Biochemist: How does a small helical binder grip a site where greasy side chains lie among arginines and loops of polar backbone? That is the problem posed by this GAF domain-containing protein from Chloroflexota.

The target sequence is MNNAHLANFLQLAKRVTQAERGLVVDGSETVVAMVGLDEDTLQTGNLQTLIRQTVRDALDENRAILSNNIIRDPSEAPDTNTAFRNLRLMVGIPVGHGGVVYLDKQVRNGVILRKDIEQLQRFGQYLIEHELTGMDADAMYEHYQQMNAPAS

The starting minibinder, 90 residues long, is SNPLEEAIVDLFLKILKIVKDEDKREKILILIKQSYKFFEASKGNDPEKMEKLLKIIEKIKEVAGDKEELQKLLDKVIEDVKKEIEKIKQ

Co-folded model of the target and the binder:
Amino acid sequence: MNNAHLANFLQLAKRVTQAERGLVVDGSETVVAMVGLDEDTLQTGNLQTLIRQTVRDALDENRAILSNNIIRDPSEAPDTNTAFRNLRLMVGIPVGHGGVVYLDKQVRNGVILRKDIEQLQRFGQYLIEHELTGMDADAMYEHYQQMNAPAS
Amino acid sequence: SNPLEEAIVDLFLKILKIVKDEDKREKILILIKQSYKFFEASKGNDPEKMEKLLKIIEKIKEVAGDKEELQKLLDKVIEDVKKEIEKIKQ
């Protein structure tokens, strides 16, 4: 699986879940792309350790993991926030060949539902099985909606 | 943030470490998110919103199941919220 596919899948996953931040790792646990995160943020407190634990839990379970933990986000200044504003849910989504998408979102802004991350994992497998790893994020989203969106 | 707010957040963090059932975890996350708009009530001394926060925590207790450790944590926080409501109503 190439790096462009992983980066595009991250963008799809962020859009579907309305996550605020995320990254994707390849089968060697190398970060391929980030959205809403940067190196300075990752170095804050134990955030990188918490993200790696979420990635490893998703690999060990071999399935999408909803809310391994709610965390107090160490990248936010504690003296300016309420305890609730620092809460983020975290998810990990295996995407094939040892790759994992990590996403997080402030709890106050909503919950990422298990059905959505399970559908994303199945869609990621579908793309690999059908050799559709050349799609950009917009094309992925259109296909995802055709396959997974409920009738309204 | 005040000591009660910190206790409630600490409870939320501990619940999801203890509860392993994915359906229960999702229901608890939804209830935690719903509590946000009442969470600020502890700062504003608004007993009506504090009562609604209490109701949400009681629903979390119902979902969380019968593990003794978890029930003790929930009962302690419920008691603390009730005491704060009574203090506000004086």

Structural biologist: It brings two helices against that surface. Every structure and binding effect here is a computer prediction, not a measurement.

Biochemist: Take I32Q, in the binder's second helix, where Ile32 rests against the target's Phe84.

Structural biologist: The modelled interface deteriorates sharply. Gln32 only grazes the target's Ile70. A polar amide is probably a poor substitute for hydrocarbon in such greasy surroundings.

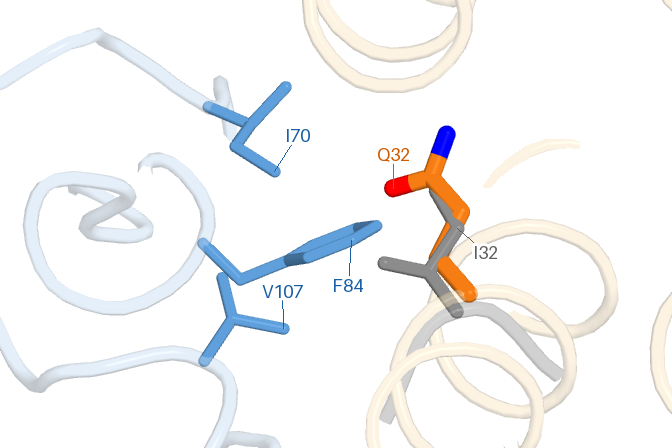
I32Q near the target's Ile70, Phe84 and Val107, with the old side chain gray, the new one orange and target residues blue. Only one of the repeated predictions is pictured each time, with dashes for its possible hydrogen bonds; the discussion ignores those that don't recur across predictions.

Biochemist: And I32K, replacing the same Phe84 contact?

Structural biologist: Computed binding goes far down. The mutant has no reliable placement on the target, so its contacts are unknown. Burying a charge there may be too costly. The starting sequence remains the working design.

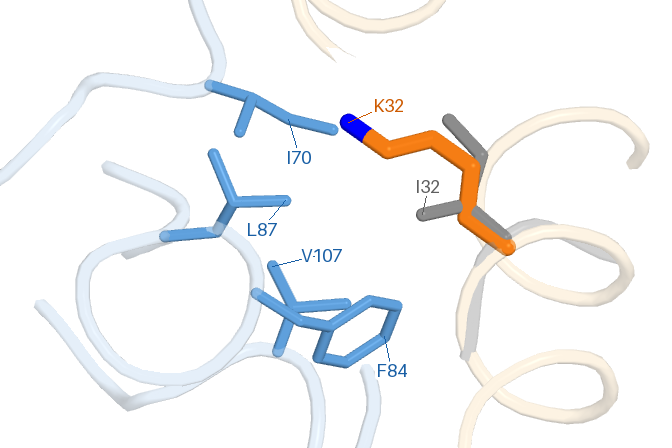
I32K laid onto the earlier design's pose, near the target's Ile70, Phe84, Leu87 and Val107.

Biochemist: One turn along, Tyr36 touches the target's Phe84 and Arg108. What about Y36I?

Structural biologist: It is predicted to bind more tightly, and becomes the working design. Ile36 keeps both partners and adds the target's Val107, so a compact, branched side chain may fit better. Elsewhere, the binder's Glu5 gains a hydrogen bond to the target's Ala83 backbone, while Ile32 loses touch with Phe84.

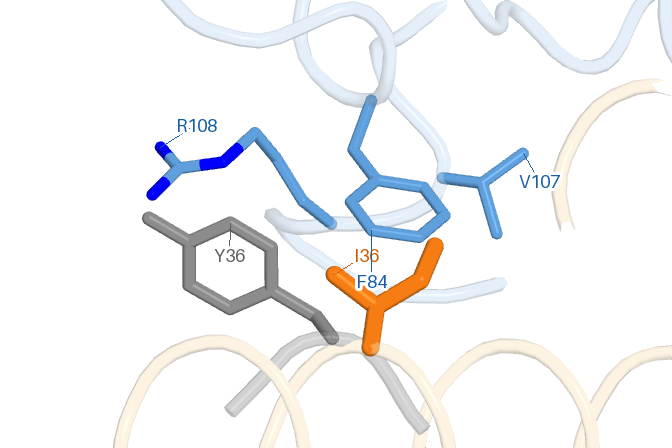
Y36I with the target's Phe84, Val107 and Arg108.

Biochemist: E6R reverses a charge in the first helix, where Glu6 forms a salt bridge with the target's Arg72.

Structural biologist: Predicted binding is about the same, so Glu6 stays. Arg6 finds no lasting partner. The bridge apparently contributes little, perhaps because water competes for both charges.

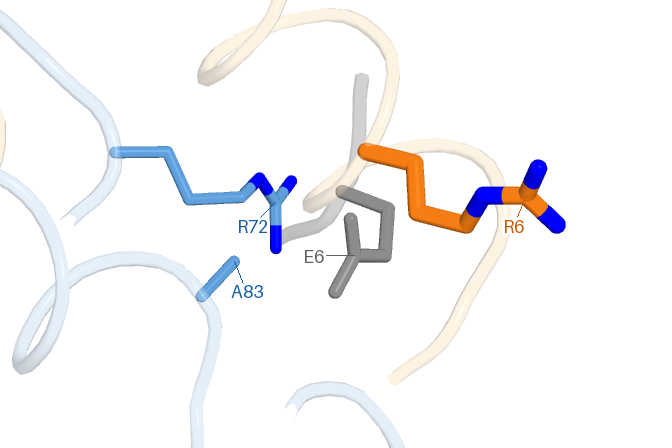
E6R beside the target's Arg72 and Ala83.

Biochemist: What does R25M do? In the working design, Arg25 of the second helix hydrogen-bonds to the target's Asn69.

Structural biologist: Computed binding holds steady, and the swap is not kept. Met25 leans against the target's Asn68 instead, which may offset the lost bond.

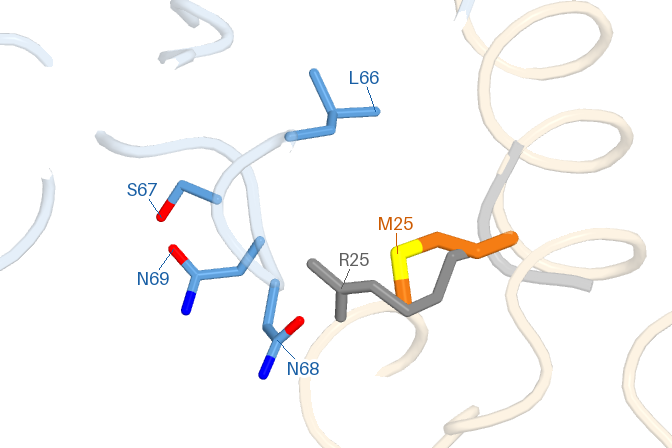
R25M by the target's Leu66, Ser67, Asn68 and Asn69.

Biochemist: V9A trims a first-helix valine that touches the target's Ala83, Phe84 and Leu87.

Structural biologist: The modelled interface is essentially no better or worse, and Val9 stays. Ala9 reaches only Phe84, suggesting that the other two contacts are dispensable.

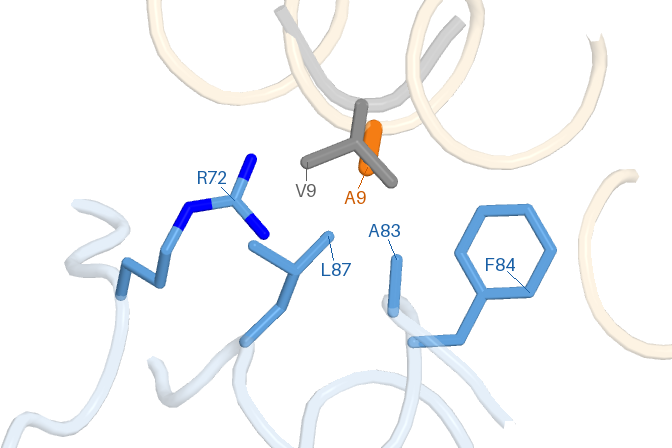
V9A near the target's Arg72, Ala83, Phe84 and Leu87.

Biochemist: Consider K33I. Lys33, in the second helix, lies against the target's Val107 and Gly110.

Structural biologist: Predicted binding hardly moves, so Lys33 remains. Ile33 keeps both contacts and adds the target's Val111, while the binder's Ile36 loses Arg108. One nonpolar contact may simply be traded for another.

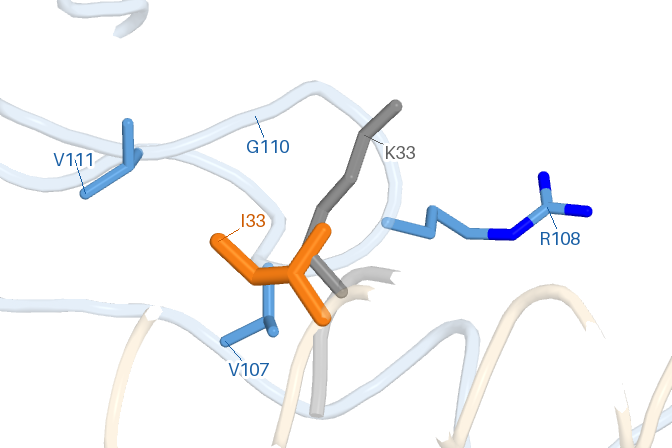
K33I with the target's Val107, Arg108, Gly110 and Val111.

Biochemist: Farther along that helix, Glu40 makes a salt bridge with the target's Arg108. How does E40A fare?

Structural biologist: That swap is predicted to diminish binding, and is dropped. Ala40 is short and uncharged, and makes no persistent contact. This ion pair seems to matter more than the one at Glu6, possibly because the binder's Ile36 also braces that arginine.

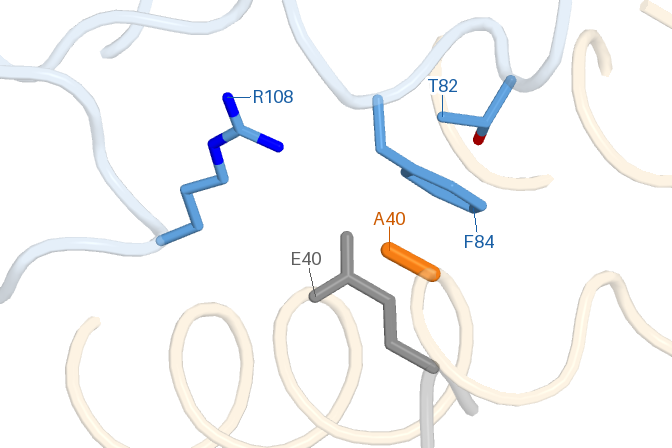
E40A near the target's Thr82, Phe84 and Arg108.

Biochemist: V9L enlarges the valine that meets the target's Ala83, Phe84 and Leu87.

Structural biologist: Computed binding is roughly unchanged, and the working design keeps valine. Leu9 touches Phe84 and Leu87 but not Ala83. With alanine, valine and leucine all comparable, the position appears relaxed about size.

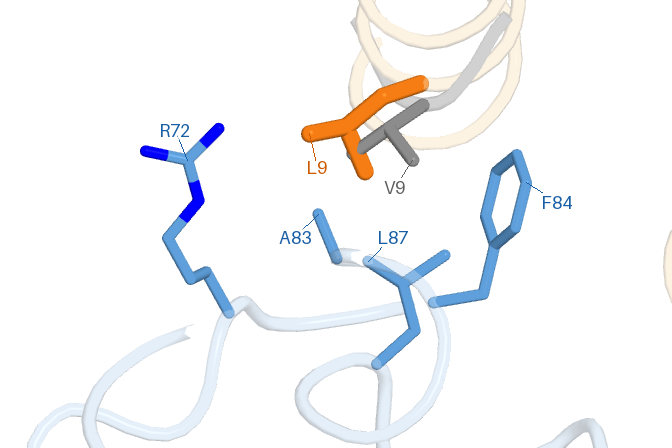
V9L near the target's Arg72, Ala83, Phe84 and Leu87.

Biochemist: What of I8K+I32D, with one swap in each helix? Ile8 touches the target's Phe84, and Ile32 now touches its Ile70.

Structural biologist: Predicted binding is much weaker, and neither is kept. Lys8 still meets Phe84, while Asp32 lies against the target's Val107. A carboxylate among hydrocarbons is the natural suspect, given the other polar swaps at 32, but this mutant cannot separate it from Lys8.

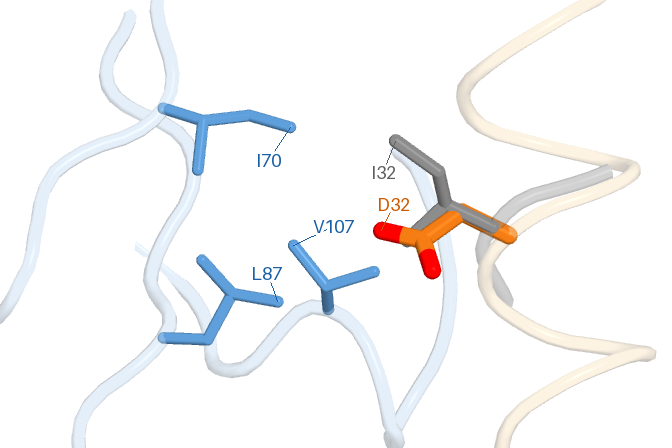
I32D, from the double mutant, near the target's Ile70, Leu87 and Val107.

Biochemist: And I36M? Ile36 sits against the target's Phe84, Val107 and Arg108.

Structural biologist: Computed binding goes down, so isoleucine stays. Met36 retains all three and even reaches the target's Leu87, so the contacts alone don't explain it. Holding a flexible methionine still may cost more than the added contact repays.

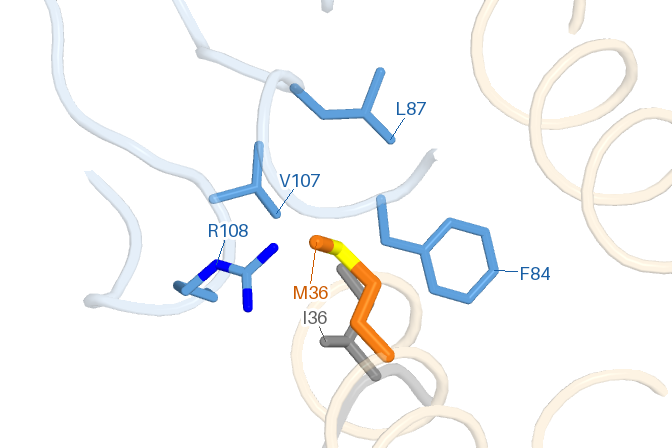
I36M with the target's Phe84, Leu87, Val107 and Arg108.

Biochemist: How about N2G+K33H? Asn2, in the binder's opening loop, has no stable target contact, and Lys33 touches the target's Val107 and Gly110.

Structural biologist: The modelled interface improves, and both swaps enter the working design. Gly2 also lacks a partner. His33 hydrogen-bonds to the backbone of Val107 and Gly110, and touches the target's Asn109. Its ring can offer polar bonds that isoleucine's side chain cannot, a plausible reason, although neither swap appears alone to earn the credit.

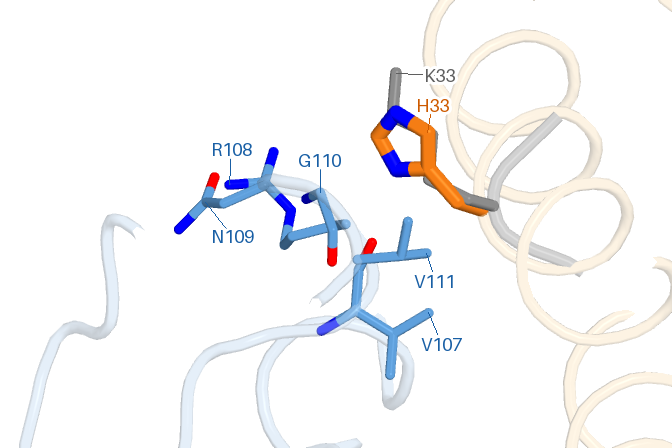
K33H, from the double mutant, with the target's Val107, Arg108, Asn109, Gly110 and Val111.

Biochemist: With those in place, I36Y restores the original tyrosine where Ile36 meets the target's Phe84, Val107 and Arg108.

Structural biologist: This mutant is predicted to bind more weakly, so Ile36 is retained. Tyr36 misses Val107, and the binder's Glu40 loses its bridge to Arg108. The bulky ring probably fits less well and may disturb that neighboring pair.

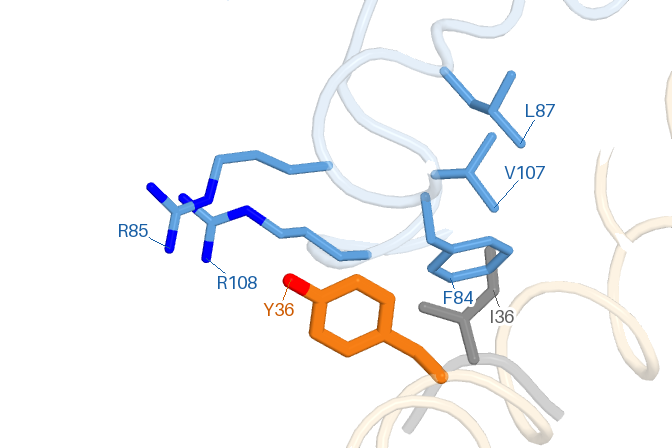
I36Y near the target's Phe84, Arg85, Leu87, Val107 and Arg108.

Biochemist: L16N puts an amide in the first helix, where Leu16 rests on the target's Ile70.

Structural biologist: It is predicted to boost binding, and joins the working design. Asn16 still touches Ile70 and now hydrogen-bonds to its backbone. The amide likely pays its way because it has a polar partner, which Gln32 lacks. Elsewhere, the binder's Asp10 regains a bridge to the target's Arg72, which may also help.

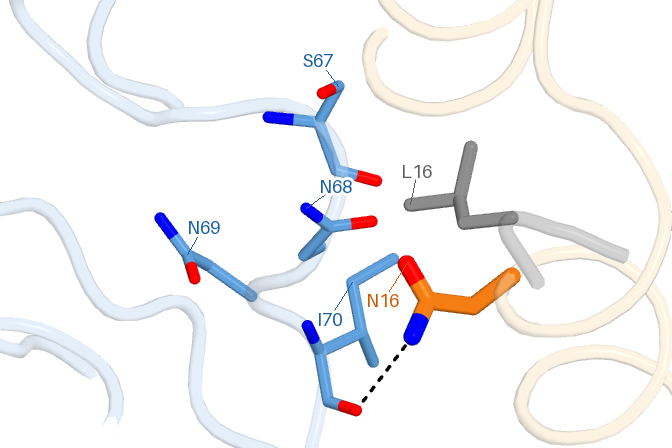
L16N beside the target's Ser67, Asn68, Asn69 and Ile70.

Biochemist: E5Q removes a charge from the first helix. Glu5 lies against the target's Ala83 and Phe84 and hydrogen-bonds to their backbone.

Structural biologist: Predicted binding stays about level, and Glu5 remains. Gln5 makes the same contacts, implying that hydrogen bonding matters here more than charge.

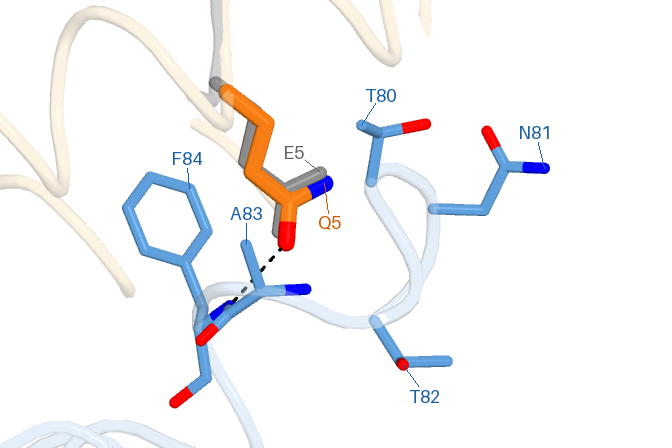
E5Q along the target's Thr80, Asn81, Thr82, Ala83 and Phe84.

Biochemist: Which design comes out best overall?

Structural biologist: The one carrying N2G+L16N+K33H+Y36I. Its predicted binding is far stronger than the starting design's, and its interface is modelled with confidence.

Its sequence is SGPLEEAIVDLFLKINKIVKDEDKREKILILIHQSIKFFEASKGNDPEKMEKLLKIIEKIKEVAGDKEELQKLLDKVIEDVKKEIEKIKQ

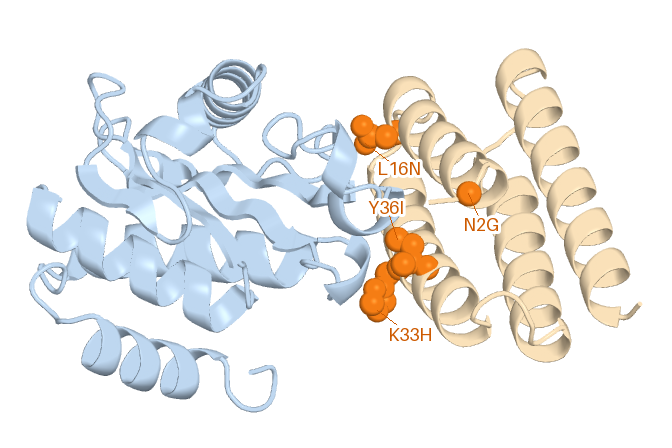
The final complex, with the target pale blue, the binder pale orange and side chains that differ from the start as orange spheres.

Biochemist: So what does this target want from a binder?

Structural biologist: The predictions favor a nonpolar center flanked by polar groups with definite partners. At binder position 36, that means a compact, branched isoleucine against the target's Phe84, Val107 and Arg108, with Glu40 pairing with that arginine. Position 32 does best as isoleucine among the residues tried. Asn16 bonds to the target's Ile70 backbone, and His33, favored in company with Gly2, bonds to its Val107 backbone.

The binder's Leu13 and Leu29 add hydrophobic contact, and Glu22 and Asp23 pair with the target's Arg63 and Arg114, though no swap tests those four. Positions 5, 6, 9 and 25 tolerate the swaps tried. The predictions argue against polar or charged side chains at 32, tyrosine or methionine at 36, and removing the acid at 40.